# Minibinder mutations at the interface with MiaA

The target, bacterial tRNA dimethylallyltransferase MiaA: MNALVFGIKWERPVLRERITLRLKQRLDQGLIEEVERLHQEGVSWASLHFYGLEYRFIAAHLQGELNKNDMYQKLNSAIHTFAKQQEKWFRRMERKGVDIHWLDGEGDVLDQARSYL

The starting binder, a 64-residue minibinder: QSLAEDLSDFDFKTRKLQEGPYSEEAEEEMLKLQKEFHEKHPNRALILGLAPEPPYAIPNPKNQ

Predicted complex (target, then binder):
């Protein structure tokens, strides 16, 4: 039985806009304060740098390595780059035999997945 | 471990591999993680998004 995976596909301009809006939303919802609280509660800077892309750049800002505007611009750019890396990884997985069925991200992805199954 | 915990673990590990440089070892680990998830949850189908979207797992009636 083949392992089946669905992938969500976005047109490039739409994906870029979604990434930027998502980051703005997370910052408006207190992402910087969340990272600061974790450090105050005992999570090391090294652990925060390891957890992921957003935590890494925000930790760098809190450590005084990036001003807020530079942190925002660099983080947003890095998420765009990461999304491109993910696309490359999905293509590699397909070449190695993972059966990936692509869903239109602008549609109802759950309905599309259920209809295919 | 619950489905939610397994999804979170899968998401974290695969994103770490995707952030790093390509290598045959990283590719083998990516394939292993995907295979292990399906073996542990044979009645589920993964839905993988691009950043910032987290993964989903939905019932797969063909594997029940």
């Amino acid at each position: 039985m083949n392992a089946l995976v669905f992938g969500i596909k976005w047109e490039r301009p739409v994906l870029r806009e979604r990434i930027t809006l998502r980051l703005k939303q997370r910052l408006d919802q207190g992402l910087i304060e969340e990272v600061e609280r974790l450090h105050q509660e005992g999570v090391s800077w090294a652990s925060l740098h390891f957890y992921g892309l957003e935590y890494r750049f925000i930790a760098a800002h809190l450590q005084g390595e990036l001003n807020k505007n530079d942190m925002y611009q660099k983080l947003n750019s890095a998420i765009h780059t990461f999304a491109k890396q993910q696309e490359k990884w999905f293509r590699r997985m397909e070449r190695k035999g993972v059966d990936i069925h692509w869903l239109d991200g602008e549609g109802d992805v759950l309905d599309q997945a259920r209809s295919y199954l | 471990q619950s489905l939610a915990e397994d999804l979170s673990d899968f998401d974290f590990k695969t994103r770490k591999l995707q952030e790093g440089p390509y290598s045959e070892e990283a590719e083998e680990e990516m394939l292993k993680l995907q295979k292990e998830f399906h073996e542990k949850h044979p009645n589920r189908a993964l839905i993988l998004g691009l950043a910032p979207e987290p993964p989903y797992a939905i019932p797969n009636p063909k594997n029940q």

The site combines a target strand, L4 to I8, with a helical face bearing F82, Q86, W89, F90 and M93. The binder lays two helices on this face and pairs its first strand with the target's. The loop that follows reaches toward target L15 and I19.

All structures and binding outcomes here are computed, and none is measured. Each candidate is compared with the reference, the best design up to that point.

## Helix 1 and the loop between the strands

The first candidate is Q18M+E53T. Binder Q18 lies against target F82, Q86 and W89 and hydrogen-bonds to Q86, while E53 forms a salt bridge with target R18. The pair is a predicted gain for binding and becomes the reference. M18 keeps the same neighbors without the hydrogen bond, and T53 only grazes the target. Methionine probably suits the aromatic surroundings better, although neither mutation is tested alone.

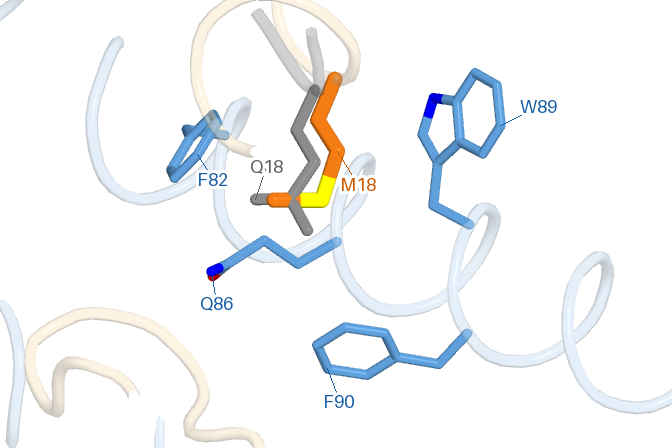
Q18M beside target F82, Q86, W89 and F90, with the old side chain gray, the new one orange and target residues blue. Throughout, dashed lines are the polar contacts of just the one model drawn; the text goes by what most predictions agree on, which may be fewer bonds.

L50R+A51P alters the loop, where L50 contacts target W10, L15, Q86, E87 and F90, and the A51 backbone hydrogen-bonds to Q86. In the model, the pair seems to diminish affinity sharply. Both new residues make only glancing contact, and the hydrogen bond disappears. Arginine brings charge to a largely nonpolar patch and proline has no backbone NH to donate, so either could be responsible.

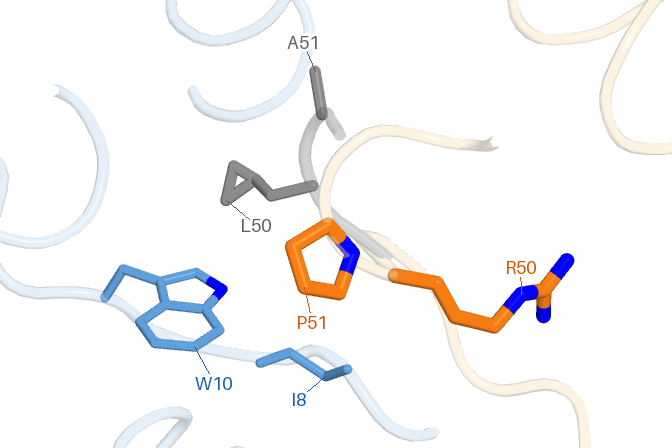
L50R+A51P near target I8 and W10, with the old binder laid onto the new pose.

R15V+P52W replaces an arginine resting on target F82 and a proline against target I19 and R22. Predicted affinity is similar, and the reference stands. V15 still meets F82, while W52 hydrogen-bonds to the target I19 backbone and reaches R22, L23, E54 and I79. The wider contact brings no evident benefit.

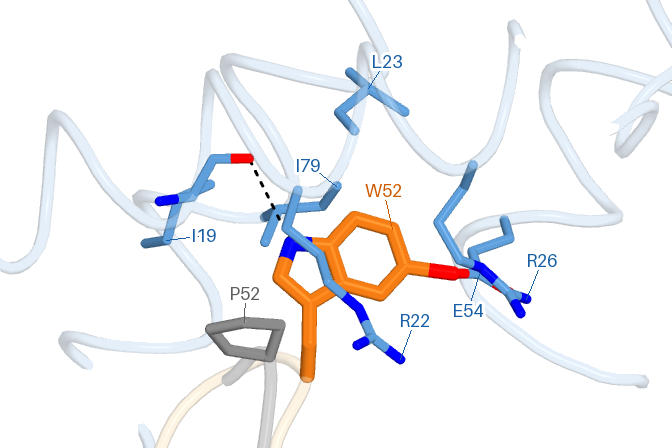
P52W among target I19, R22, L23, R26, E54 and I79.

In E19K+L48I, binder E19 touches target F82, and L48 contacts target V5 and F90 while pairing its backbone with F6 and I8. With these mutations, computed affinity falls. I48 preserves those contacts and K19 adds a hydrogen bond to the target Y51 backbone, but binder F12 and K16 leave target F50. Lysine may be unwelcome near target R56, or branched isoleucine may fit less well; the contacts do not settle it.

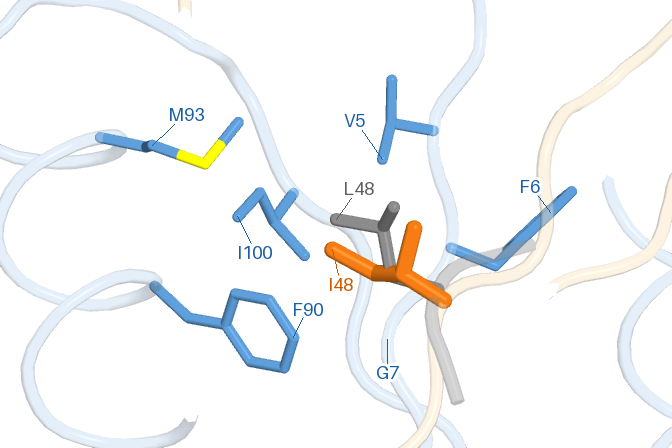
L48I with target V5, F6, G7, F90, M93 and I100.

A51I+N63S changes the alanine bonded to target Q86 and an asparagine that touches target M1 and hydrogen-bonds to the N2 backbone. Predicted binding deteriorates greatly. I51 keeps its hydrogen bond and meets target I19, I79 and F82, while S63 has no steady contact. Helix 2 also loses contacts with the target strand, suggesting that bulk at position 51 shifts the binder.

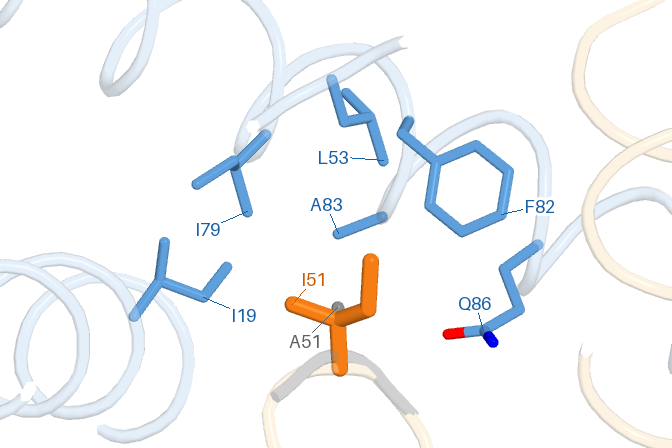
A51I among target I19, L53, I79, F82, A83 and Q86.

## Helix 2 and the second strand

The next candidate is Q34F+H38S+R44Y. Binder Q34 contacts target V5 and M93, H38 touches target A3 and hydrogen-bonds to the L4 backbone, and R44 has no steady partner. The combination is a computed gain and becomes the reference. F34 extends to target V98, S38 keeps only A3, and Y44 stays off the target. An aromatic ring covering this nonpolar patch is a plausible cause, though its contribution is not isolated.

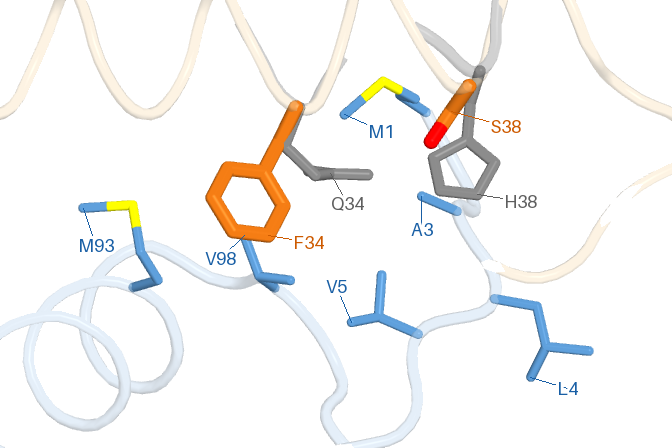
Q34F+H38S facing target M1, A3, L4, V5, M93 and V98.

L17Y+A26Q+F34L replaces that ring, along with L17, which brushes target W89, and A26, which sits against it. The mutations seem to diminish predicted affinity greatly. Neither Y17 nor Q26 holds a steady contact, and binder L34 and M30 both lose target M93. Thinner coverage of W89 and M93 may explain the drop.

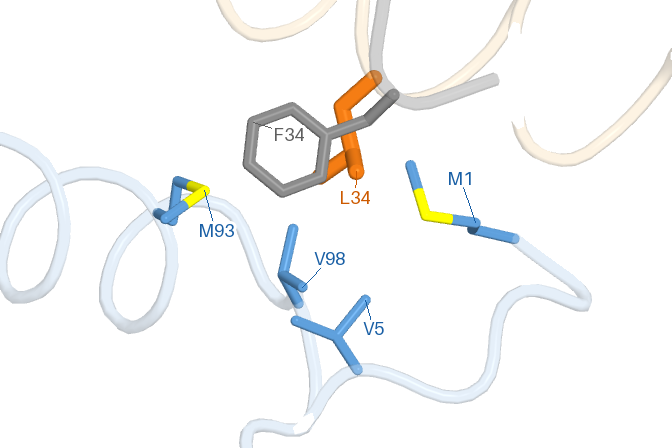
F34L with target M1, V5, M93 and V98.

Y56N+P61I removes a tyrosine on target I8 and a proline on target L117. Modelled affinity is similar, and the reference is retained. N56 only skims target L110 and I61 has no steady partner, so the original contacts appear dispensable.

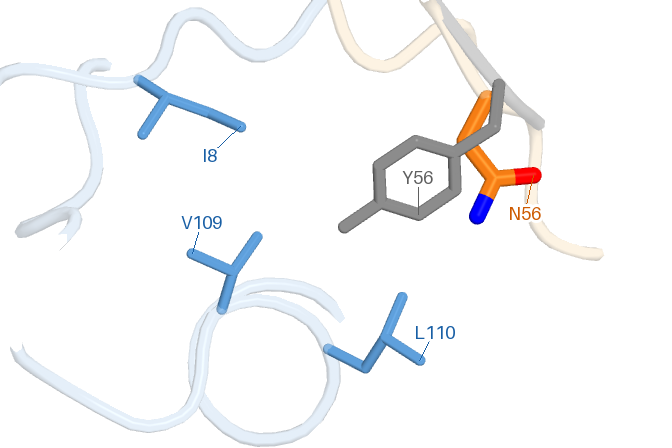
Y56N near target I8, V109 and L110.

In E27R+A51E+N60W, binder E27 contacts target W89 and K96, the A51 backbone bonds to target Q86, and N60 touches target L117. With this set, predicted affinity falls steeply. R27 loses W89 and stays beside the like-charged K96, while W60 gains target L4, F6, A113 and R114. E51 keeps the hydrogen bond but places a carboxylate among target I19, I79, F82 and A83. Burying that charge may be costly, and all three replacements of A51 occur in large predicted losses, though always with other mutations.

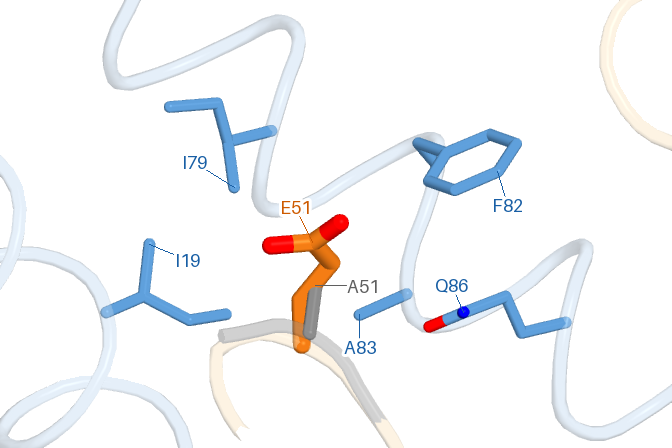
A51E among target I19, I79, F82, A83 and Q86.

L17R+S38L alters the leucine grazing target W89 and the serine on target A3. Computed binding remains comparable, and neither mutation is kept. R17 stays marginal and L38 adds target V5, suggesting that both positions have some latitude.

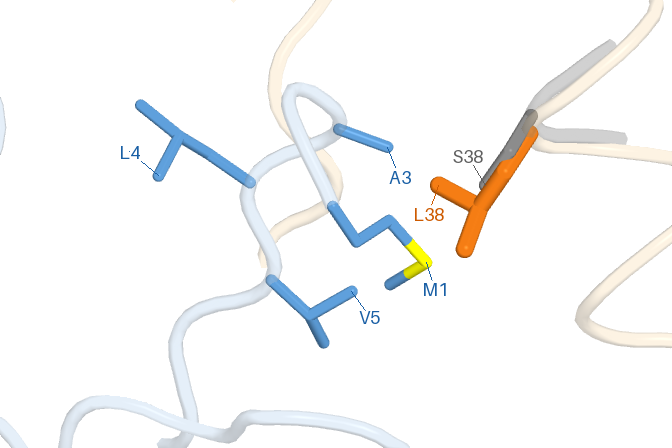
S38L beside target M1, A3, L4 and V5.

## Helix 1 and the paired strand

F12K+A45S changes a ring lying on target F50 and Y51 and an alanine against target L4 and F6. The pair is predicted to be binding-neutral and is not carried forward. K12 has no steady contact, while S45 hydrogen-bonds to the target L4 backbone. Either the aromatic contact matters little or the new bond offsets its loss.

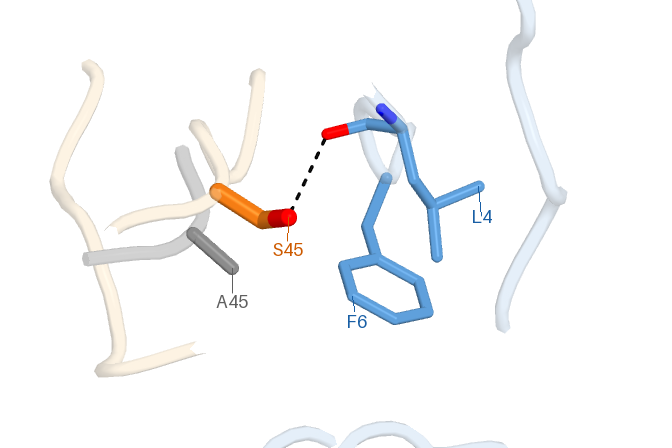
A45S beside target L4 and F6.

In K16R+N60S, binder K16 touches target F50 and hydrogen-bonds to its backbone near the like-charged R56, and N60 rests on target L117. The pair seems to leave modelled affinity intact, and the reference stands. Both replacements reproduce the old contacts, and arginine preserves the charge.

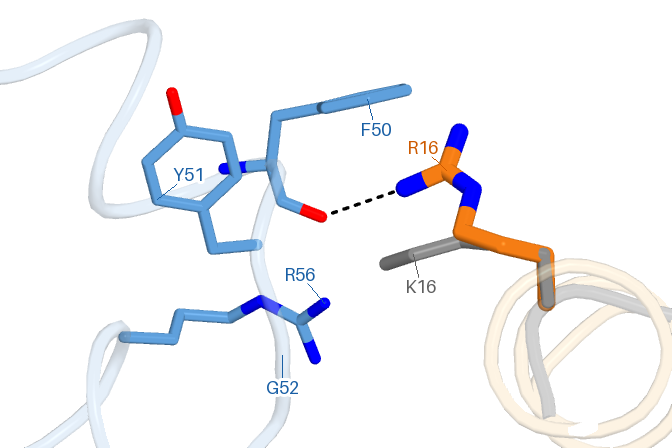
K16R with target F50, Y51, G52 and R56.

L48E+L50F replaces two leucines: L48 on target V5 and F90, and L50 on target W10, L15, Q86, E87 and F90. Predicted affinity is lower than for the reference. E48 keeps the backbone pairing but loses V5, and F50 of the binder trades target W10 and L15 for I8 and W102. A carboxylate probably suits this nonpolar spot poorly, although the larger ring may also contribute.

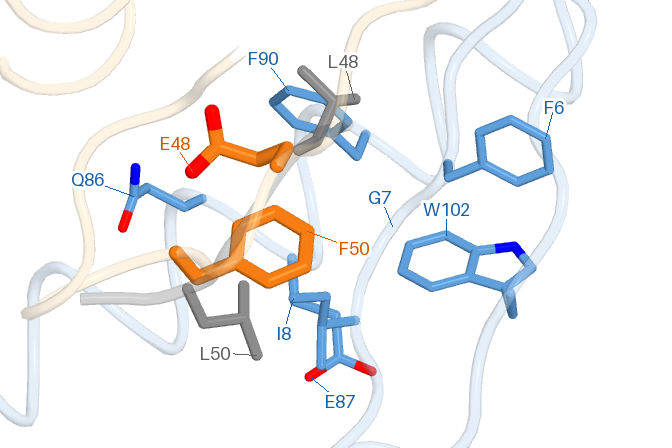
L48E+L50F with target F6, G7, I8, Q86, E87, F90 and W102.

## The loop and its neighbors

L50I+P52E changes the same L50 and the proline against target I19 and R22. With the pair, computed affinity rises, and this candidate becomes the reference. I50 contacts target L15, A83 and Q86, and E52 lies against target I79 and E54 despite sharing the latter's charge. Binder A51 now reaches target I19, and M18 reaches target F90. A better-seated loop is possible, but the contacts offer no clear explanation.

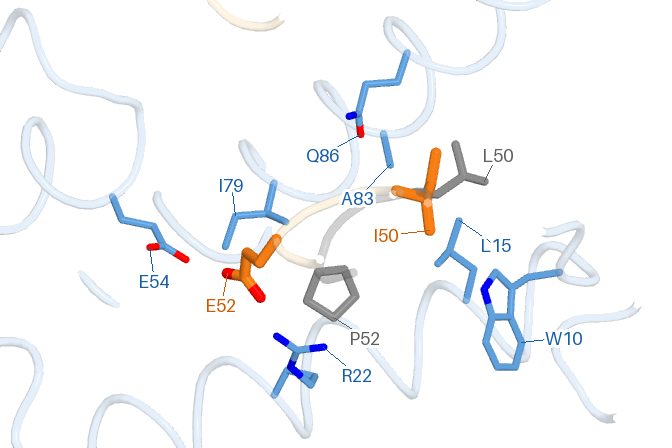
L50I+P52E among target W10, L15, R22, E54, I79, A83 and Q86.

In R15Y+A45S+P59D, binder R15 touches target F82, A45 touches target L4 and F6, and P59 brushes target L117. Predicted binding remains comparable, so the reference is kept. Y15 adds target G52 and a hydrogen bond to the L53 backbone, S45 again bonds to L4, and D59 stays marginal. Binder M18 loses target F90 and L46 loses its pairing with L4, which may cancel the additions.

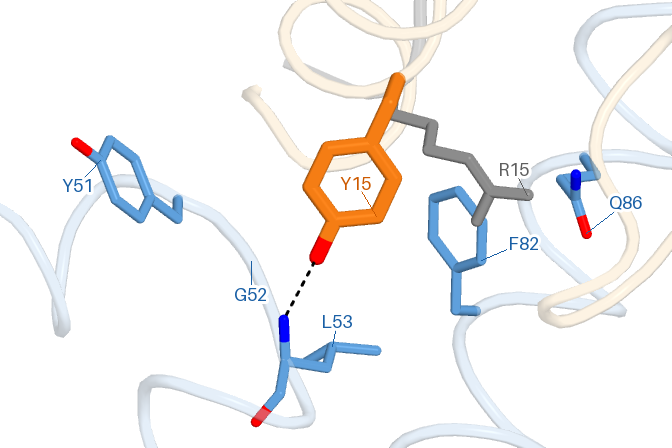
R15Y beside target Y51, G52, L53, F82 and Q86.

I50H+K62Y replaces the isoleucine on target L15, A83 and Q86 and a lysine that touches target L117 and hydrogen-bonds to its backbone. The pair is binding-neutral in the model and is not adopted. H50 shifts to target I8 and W10, and Y62 keeps L117 without the bond. Position 50 apparently allows more than one packing arrangement.

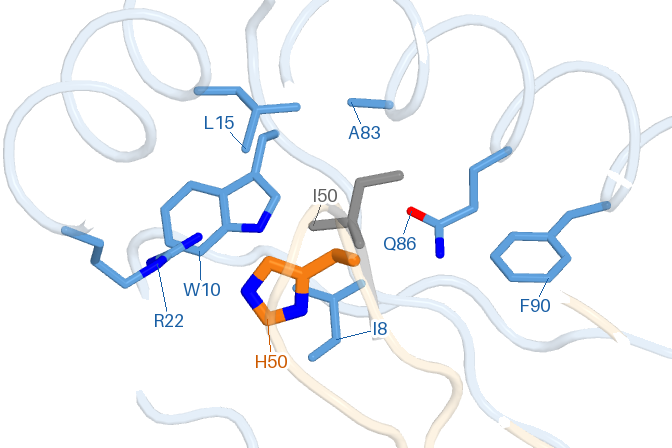
I50H with target I8, W10, L15, R22, A83, Q86 and F90.

## The interface as a whole

The best design carries Q18M+Q34F+H38S+R44Y+L50I+P52E+E53T. It is predicted to bind far better than the starting binder, with a confidently modelled interface.

Its sequence: QSLAEDLSDFDFKTRKLMEGPYSEEAEEEMLKLFKEFSEKHPNYALILGIAETPPYAIPNPKNQ

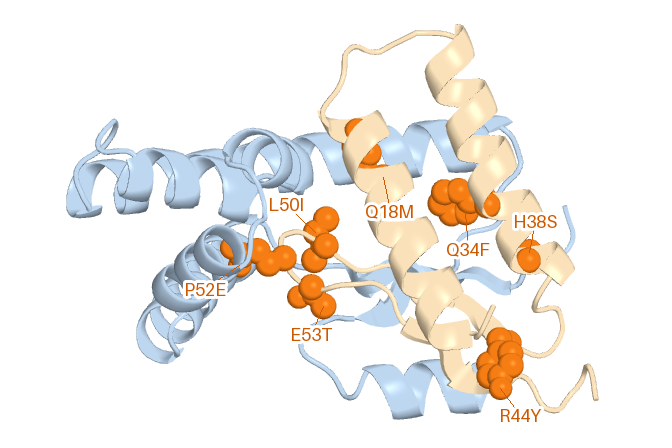
The final complex, with the target pale blue, the binder pale orange and side chains that differ from the start as orange spheres.

The predictions favor nonpolar coverage of the target's helical face: methionine at binder position 18 against F82, W89 and F90, A26 and M30 against W89, and phenylalanine at 34 against M93 and V98. They also favor backbone pairing of binder L46 and L48 with the target strand, with leucine retained at 48. In the loop, the preferred arrangement is isoleucine at 50, with histidine tolerated, then a small alanine at 51 whose backbone bonds to target Q86. Binder positions 12, 15, 38, 52, 56 and 62 appear more permissive.

Because the mutations come in groups, these preferences are inferences. The predictions argue against proline, bulk or charge at binder position 51, against charge at 48 or 50, and against giving up contact with target W89 and M93. Additional contacts alone do not reliably improve predicted binding.